Designing a minibinder against a tRNA-specific adenosine deaminase

The target is a tRNA-specific adenosine deaminase from Alphaproteobacteria.

Target sequence: MTAPSFMDLALKAAEMAGKSGEVPIGCVIVLNNEVVATAGNRTLTDRDPTAHAEILAIRQATSAVGSERLIDCDLYVTLEPCTMCAGAISLARIRRLYYGAADPKGGAVESGVRFFASKTCHHVPEVYSAVGETEAATLLRDFFKARR

Starting binder sequence: QLTLNEAILQLYVEYYNALNKAEEKGGDSEEEDKIFENFIEGLKKLAEKRGKDELLEALKGANEDDVDKVLKEFV

Structure prediction before any mutation:
């Protein structure tokens, strides 16, 4: 039996969101090698434009950990965070950010506004891009092809 | 609040965390069997609560090799 990696779990959450009609984006938050949050995109399901996988995962993790600060937590997300989510990741004091596919249109980490380089960003996570990139990009591509 | 798929994933994550902890200790087949039984019990309760008879039937007699099959079929 082969145990999935943390990004593999984020990809599974993305796949589940896609099956529910959501854009297939998934997020996992880890503390001390334990997954403390999983979430997929829910903007359509919740009728909430802020219900991104990262936001939902942060809310789950703060509840599970019992703190608004996720200082020792690592966040794995299948798509480059947008400006809103990059801000939330900084406010939550996430230690490391791992993301899969780049998002040239809406991403804000290595694309677009590069939020963590902003003067108003007071906490910067370590950033690791292109983790499971091919699988993440394929999932998104297949989702949008099916909905043409 | 949670969709069926989301609830199944939450239960799988609990199983995943427990299994990883057991493997970090060198792996004990009796402990791992108990972890699996707890996971299947949780899935059965979820299926019963939500009236998912097909999922409940698929879980009868399931073993560890069936986990991926069950998840693919019902997730």
């Amino acid at each position: 039996m082969t145990a999935p990696s943390f990004m593999d779990l984020a990809l599974k959450a993305a796949e589940m969101a896609g099956k529910s009609g959501e854009v297939p984006i998934g997020c996992v938050i880890v503390l001390n090698n334990e997954v403390v949050a999983t979430a997929g995109n829910r903007t359509l399901t919740d009728r909430d434009p802020t219900a991104h996988a990262e936001i939902l995962a942060i809310r789950q993790a703060t509840s599970a950990v019992g703190s608004e600060r996720l200082i020792d937590c690592d966040l794995y997300v299948t798509l480059e965070p947008c400006t809103m989510c990059a801000g939330a990741i900084s406010l939550a004091r996430i230690r490391r950010l791992y993301y899969g596919a780049a998002d040239p249109k809406g991403g804000a980490v290595e694309s677009g506004v590069r939020f963590f380089a902003s003067k108003t960003c007071h906490h910067v996570p370590e950033v690791y891009s292109a983790v499971g990139e091919t699988e993440a990009a394929t999932l998104l591509r297949d989702f949008f092809k099916a909905r043409r | 609040q949670l969709t069926l798929n989301e609830a199944i994933l939450q239960l799988y994550v609990e199983y995943y965390n427990a299994l990883n902890k057991a493997e970090e200790k060198g792996g004990d087949s009796e402990e791992e069997d108990k972890i699996f039984e707890n996971f299947i019990e949780g899935l059965k309760k979820l299926a019963e609560k939500r009236g998912k008879d097909e999922l409940l039937e698929a879980l009868k007699g399931a073993n560890e090799d069936d986990v991926d099959k069950v998840l693919k079929e019902f997730v």

Every structure and outcome here is a computed prediction, and none rests on a binding measurement.

Problem. How does the binder mutant Asn5Trp/Val13Trp/Glu24Ser compare with the starting design?

Solution. It ranks far lower, and the starting design remains the running best. In the binder's first helix, Asn5 rests against target Met16, Val13 meets target Val35 and Thr38, and Glu24 grazes target Asn33. The mutant cannot be placed reliably on the target, so its contacts are unknown. Two bulky tryptophans may crowd the interface, but no single substitution can be blamed.

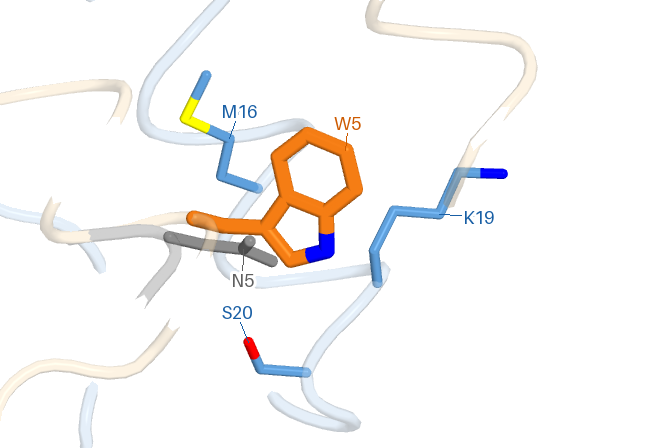
Asn5Trp is shown near target Met16, Lys19 and Ser20, with the old side chain gray, the new one orange and target residues blue. Dashes in these pictures mark polar contacts in a single prediction; a bond that most other predictions lack is treated as absent in the text.

Problem. What does Glu23Asn/Ser29Ala/Asp65Glu do to the starting design?

Solution. It is predicted to be beneficial and becomes the running best. Binder position 23, in the first helix, goes from no steady contact to brushing target Ala3. Positions 29, in the second helix, and 65, in a loop, make no lasting contact before or after.

The binder shifts as a whole: its Ile8, Leu9 and Tyr12 gain contacts with target Met16, Thr38 and Lys12, respectively. Meanwhile its Glu6 stops packing against target Arg42, and its Tyr16 loses target Phe6 and a hydrogen bond to the target Pro4 backbone. The benefit may come from this repositioning, though its cause is unclear.

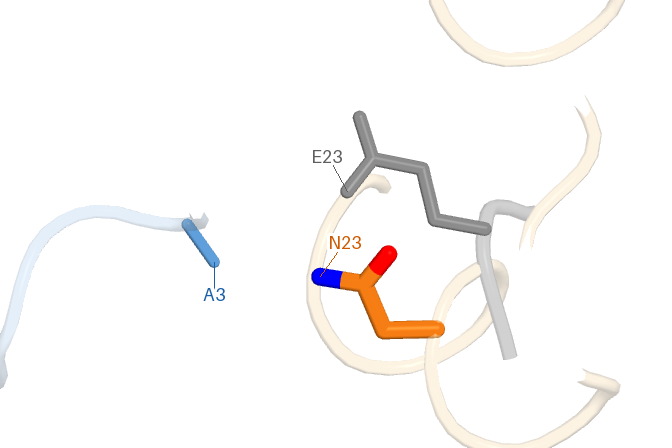
Glu23Asn is shown with target Ala3.

Problem. Now take Ile8Val/Leu9Val/Glu24Ser, which shortens three side chains in the first helix. What follows?

Solution. It is expected to reduce affinity, and the running best stands. Binder Val8 only skims target Met16, where isoleucine packed against it. Binder Val9 keeps leucine's partners, target Ala13, Met16 and Thr38, while Ser24 loses glutamate's hydrogen bond to target Asn33. Binder Asn5 gains hydrogen bonds to target Ser20 and the Met16 backbone, but these perhaps cannot offset the thinner packing and lost bond.

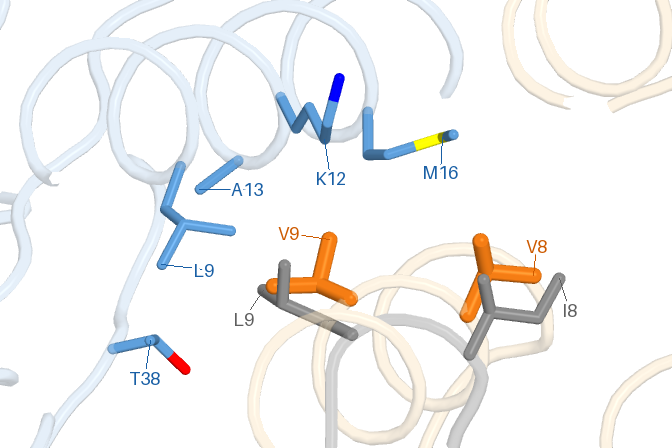
Leu9Val and Ile8Val are shown with target Leu9, Lys12, Ala13, Met16 and Thr38.

Problem. Where does Tyr15Met/Asn23Ile/Glu32Arg rank against the running best?

Solution. It ranks lower and is set aside. In the first helix, binder Met15 reaches target Met1, which tyrosine did not steadily touch, while Ile23 gives up the light contact with target Ala3. Position 32, in the second helix, stays out of contact.

Binder Tyr16 recovers its lost contacts and binder Leu9 gains target Lys12. However, binder Leu9 loses target Thr38, and in the fourth helix Asp68 loses a salt bridge to target Lys12 and Lys72 leaves target Glu15. These losses may outweigh the gains.

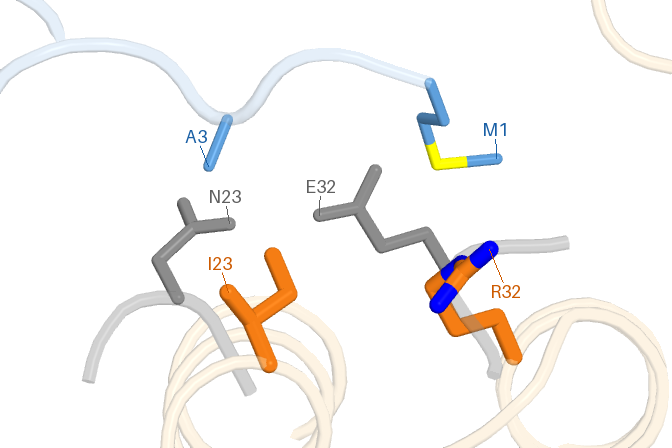
Asn23Ile and Glu32Arg are shown with target Met1 and Ala3.

Problem. What should we expect of Asn5Pro/Ala7Met/Val13Thr/Tyr16Phe, all in the first helix?

Solution. This mutant outperforms the running best in silico and replaces it. Binder Pro5 keeps asparagine's contact with target Met16 and adds target Lys19; proline is often comfortable near the start of a helix. Thr13 retains valine's packing against target Val35 and Thr38, and its hydroxyl allows a hydrogen bond to the latter. Where tyrosine met target Pro4 and Leu9, binder Phe16 also reaches target Ser5, Phe6 and Val35, a largely nonpolar patch. Position 7 makes no steady contact either way.

Binder Thr3 also gains a hydrogen bond to target Ser20, although binder Ile8 loses target Met16. Several changes could be helping, so credit belongs to the set.

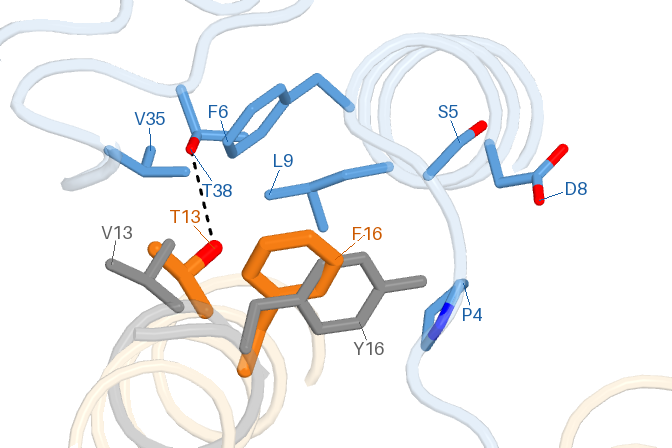
Tyr16Phe and Val13Thr are shown with target residues including Pro4, Phe6, Leu9, Val35 and Thr38.

Problem. How does the new running best respond to Leu9Phe alone?

Solution. The result is a large predicted loss, so leucine stays. Binder Leu9 lies against target Lys12, Ala13 and Met16, and phenylalanine touches these plus target Leu9 and Thr38. Yet binder Thr3 loses its hold on target Ser20, and binder Pro5 leaves target Met16. The larger, rigid ring probably displaces the start of the binder. A side chain can touch more residues and still fit less well.

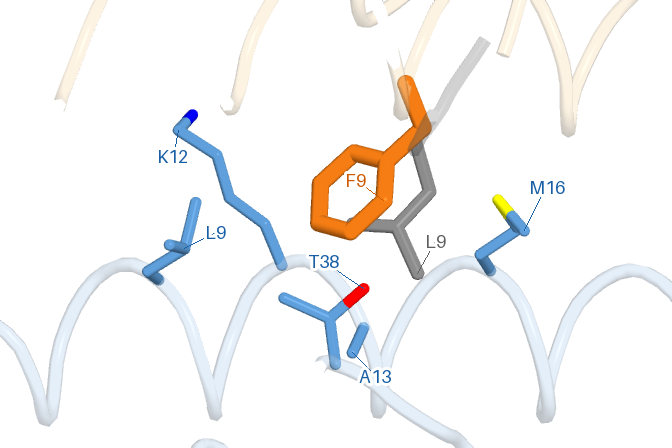
Leu9Phe is shown among target Leu9, Lys12, Ala13, Met16 and Thr38.

Problem. What happens with Phe16His?

Solution. It is predicted to be neutral, and the running best keeps phenylalanine. Binder His16 still contacts target Pro4, Phe6 and Leu9, drops target Ser5 and Val35, and forms a hydrogen bond to the target Pro4 backbone. Binder Tyr12 loses target Pro4 and Leu9, while binder Ile8 regains target Met16. A flat, polar ring can apparently trade some packing for a hydrogen bond here.

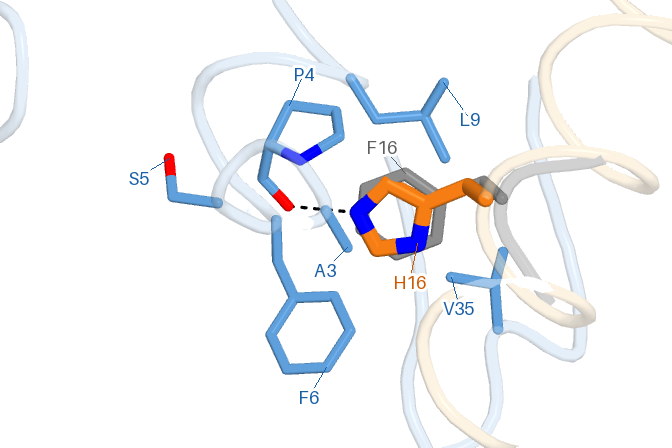
Phe16His is shown with target residues including Pro4, Ser5, Phe6, Leu9 and Val35.

Problem. How does Gln1Glu/Leu9Phe/Asn17Phe/Glu24Asp fare?

Solution. It underperforms badly in silico and is dropped. No dependable binding arrangement emerges. In the running best, binder Gln1 and Glu24 lightly touch target Arg42 and Asn33, respectively, and Asn17 hydrogen bonds to the backbone of target Val35, a strand residue. A phenylalanine side chain cannot make that bond. Still, Leu9Phe is strongly deleterious in the model by itself, so the other substitutions cannot be judged.

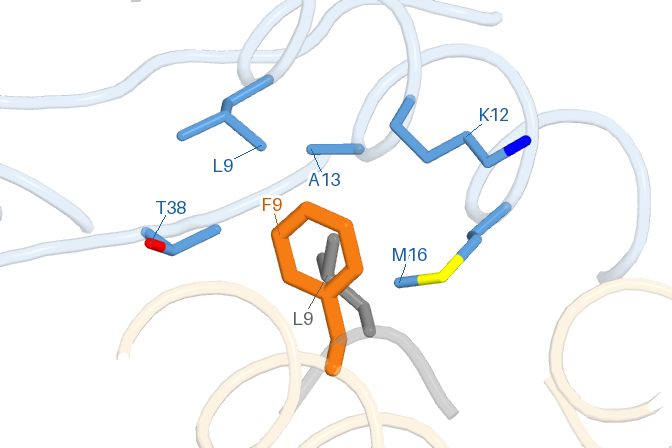
Leu9Phe, one of this mutant's substitutions, is shown with target Leu9, Lys12, Ala13, Met16 and Thr38.

Problem. Consider Phe16Leu/Asn20Ala/Val75Phe. Which way does the prediction move?

Solution. Expected affinity falls sharply, and the running best is unchanged. Binder Leu16 keeps only target Pro4 and Leu9 from the ring's broad patch. Further along the helix, Ala20 still brushes target Asn33 but loses faint contacts with target Ala3 and Phe6. At the binder's C-terminus, Phe75 keeps target Met16 and the backbone hydrogen bond to target Lys19, but swaps packing against Lys19 for target Lys12. Losing the ring at binder position 16 is a plausible cause, though it is not isolated here.

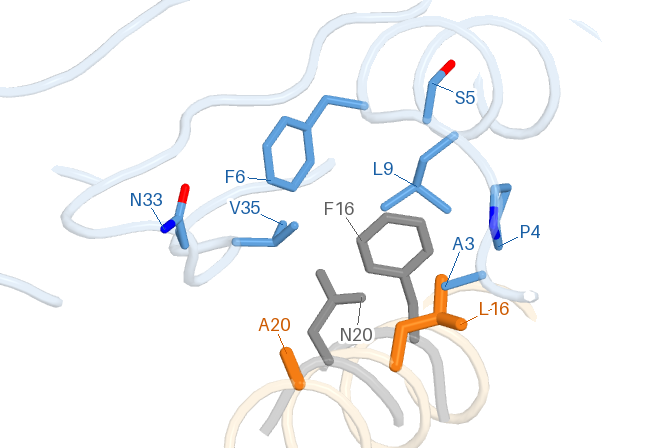
Phe16Leu and Asn20Ala are shown with target residues including Ala3, Pro4, Phe6, Leu9, Asn33 and Val35.

Problem. What is the effect of Pro5Lys/Tyr15Phe/Leu19Phe/Val75Glu?

Solution. It is predicted to be strongly deleterious and is not kept. Binder Pro5 and Val75 both lie against target Met16 and Lys19. Their replacements both lose Met16, and Glu75 only grazes Lys19, without the backbone hydrogen bond. In the first helix, binder Phe15 skims target Met1 as tyrosine did, and Phe19 adds Met1 to leucine's contact with target Ala3. Charged side chains probably make poor cover for the nonpolar target Met16, and binder Thr3 also loses target Ser20.

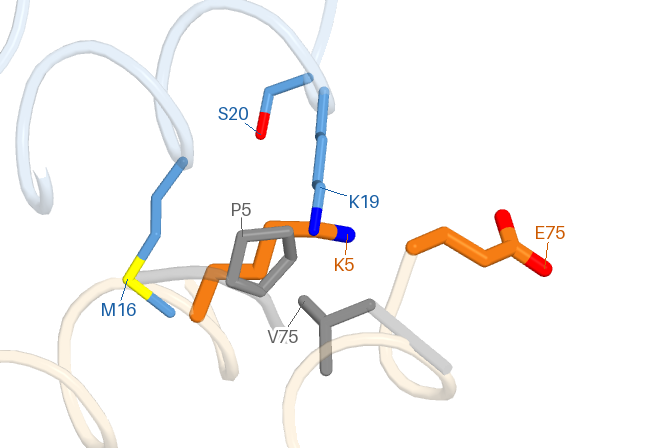
Pro5Lys and Val75Glu are shown with target Met16, Lys19 and Ser20.

Problem. And what of Pro5Ser/Leu9Phe/Tyr15Lys?

Solution. The mutant ranks far below the running best, which stays. The modelled complex is too uncertain to give contacts. It replaces binder Pro5 and Leu9, both partners of target Met16, along with Tyr15, which hardly reaches target Met1. Leu9Phe could account for the result alone, so we learn little about the serine or lysine.

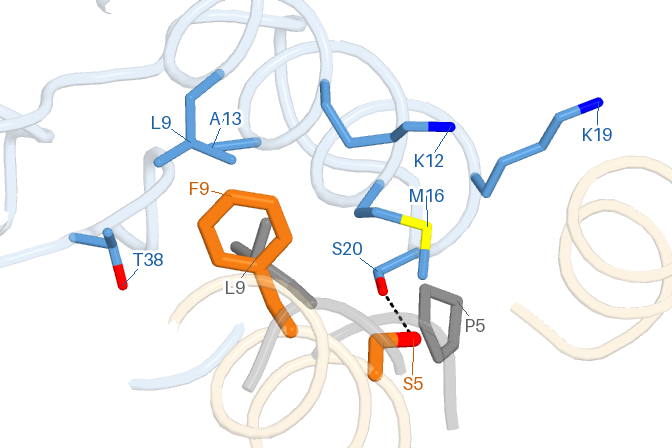
Leu9Phe and Pro5Ser are shown with target residues including Lys12, Ala13, Met16, Lys19 and Ser20.

Problem. How does the single substitution Pro5Ile compare?

Solution. It gives a predicted loss, so proline is retained. Binder Ile5 keeps target Met16 but not target Lys19. Binder Thr3 switches its hydrogen bond from target Ser20 to Arg42, binder Leu9 loses target Lys12, and binder Glu6 and Ile8 gain packing against target Arg42 and Met16, respectively. Being nonpolar seems insufficient here; proline's compact ring and restricted backbone may help position the binder's N-terminus.

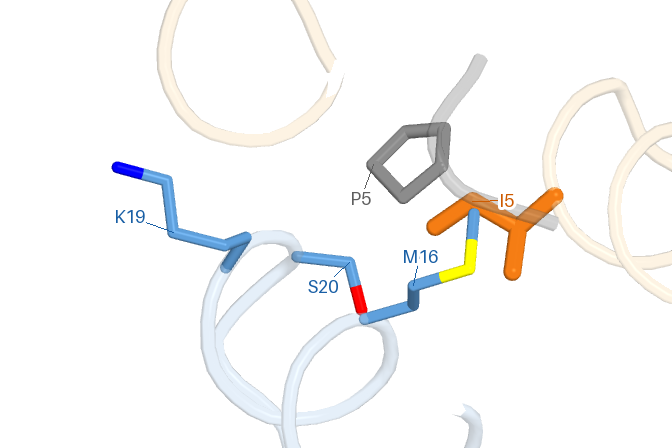
Pro5Ile is shown with target Met16, Lys19 and Ser20.

Problem. What does Thr13Gln bring?

Solution. The ranking is essentially unchanged, and threonine stays. Binder Gln13 preserves the packing against target Val35 and Thr38 and the hydrogen bond to Thr38, and adds a bond to the target Val35 backbone. Binder Tyr12, however, loses target Pro4 and Leu9. This stretch of target strand appears to accept either polar side chain, and the extra bond brings no net predicted gain.

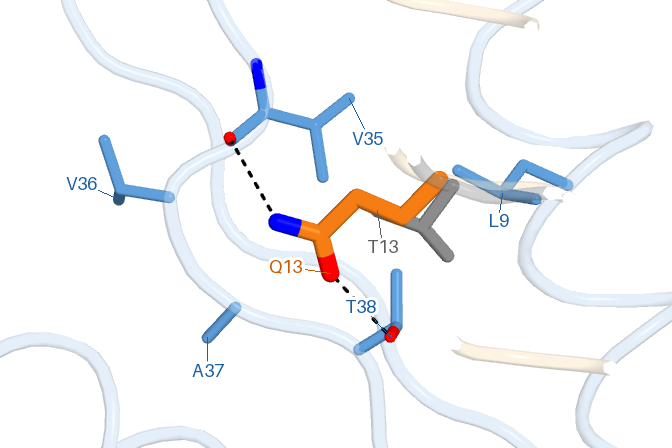
Thr13Gln is shown with target Leu9, Val35, Val36, Ala37 and Thr38.

Problem. What would you predict for Phe16Asn?

Solution. It is expected to reduce affinity greatly and is discarded. With binder Phe16 no longer there to cover target Pro4, Ser5, Phe6, Leu9 and Val35, the binder finds no convincing position. Since histidine is tolerated, polarity alone is an unlikely explanation. The patch seems to need a broad, flat ring, which also fits the result for the mutant carrying Phe16Leu.

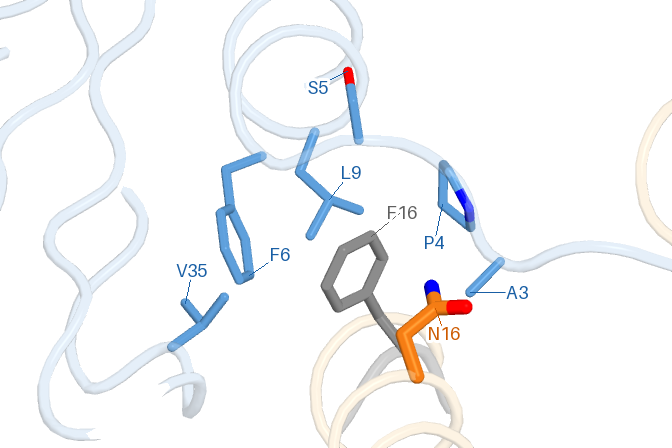
Phe16Asn is shown with target residues including Pro4, Ser5, Phe6, Leu9 and Val35.

Problem. Glu54Lys reverses a charge in the binder's third helix. What is the outcome?

Solution. It is a predicted gain, and this mutant becomes the running best. Neither side chain makes steady contact with the target. Elsewhere, the backbone hydrogen bond between binder Lys72 and target Lys19 appears, while binder Tyr12 loses target Pro4. These contacts do not readily explain the gain, which might reflect the binder's overall charge or helix packing.

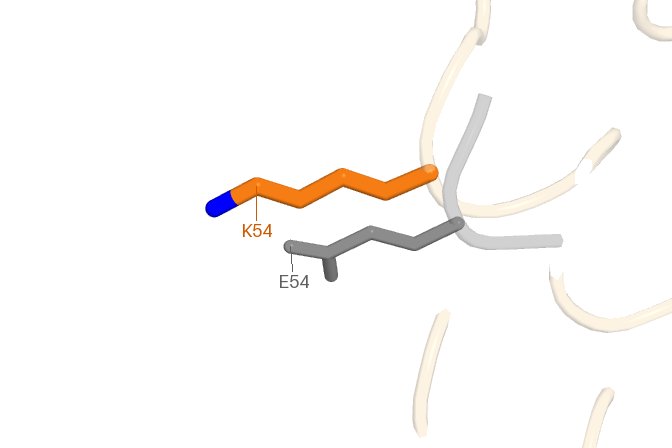
Glu54Lys is shown with no target residue close enough to draw.

Problem. How does Glu24Asn compare with this running best?

Solution. It is neutral in silico and is not carried forward. Binder Glu24, in the first helix, hydrogen bonds to target Asn33, whereas the shorter asparagine only brushes it. Binder Leu9 picks up target Met16. The lost bond appears to contribute little, or else the new packing compensates.

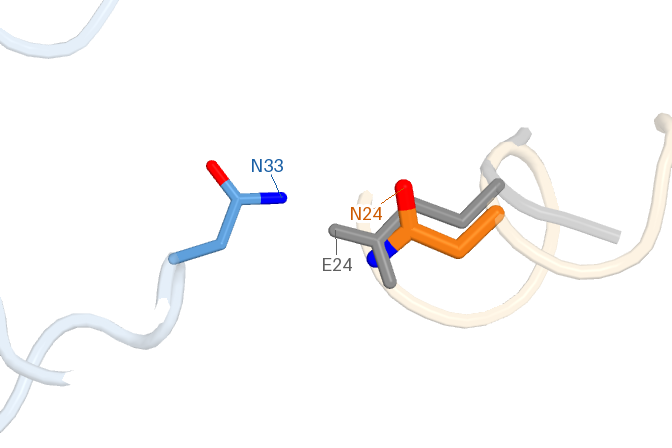
Glu24Asn is shown with target Asn33.

The best design overall carries Asn5Pro/Ala7Met/Val13Thr/Tyr16Phe/Glu23Asn/Ser29Ala/Glu54Lys/Asp65Glu. It ranks far higher than the starting design, and its interface is predicted with confidence.

Final binder sequence: QLTLPEMILQLYTEYFNALNKANEKGGDAEEEDKIFENFIEGLKKLAEKRGKDKLLEALKGANEEDVDKVLKEFV

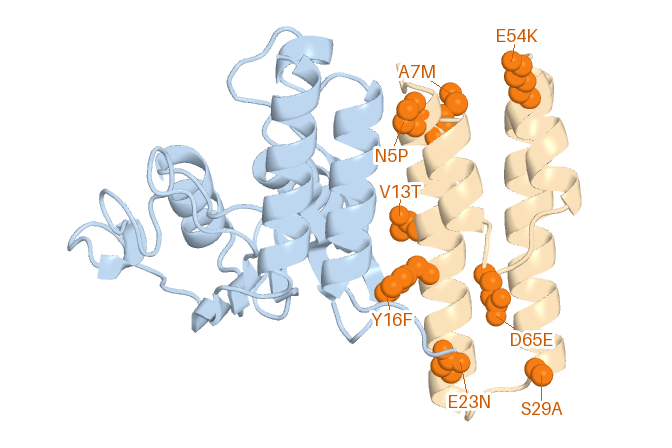
The whole final complex is shown with the target pale blue, the binder pale orange and side chains that differ from the start as orange spheres.

What, then, does this target want? The predictions favor a binder whose first helix carries most of the interface. Binder position 16 needs an aromatic ring, phenylalanine or histidine, against target Pro4, Phe6 and Leu9. Position 9 favors leucine beside target Lys12 and Ala13, and position 5 favors proline against target Met16 and Lys19. At position 13, threonine or glutamine can both touch target Val35 and hydrogen bond to target Thr38.

Around this core, the model has binder Thr3 bonded to target Ser20, Asn17 bonded to the target Val35 backbone, Tyr12 against target Leu9 and Lys12, and Val75 against target Lys19. Binder Glu6, Lys21 and Asp68 form salt bridges with target Arg42, Glu34 and Lys12, respectively, though their worth is not tested individually. Lysine is favored at binder position 54, away from the interface.

The predictions argue most directly against phenylalanine at binder position 9, asparagine at 16 and isoleucine at 5. Less certainly, because these come with other substitutions, they discourage tryptophan at 5 and 13, leucine at 16 and charged side chains beside target Met16.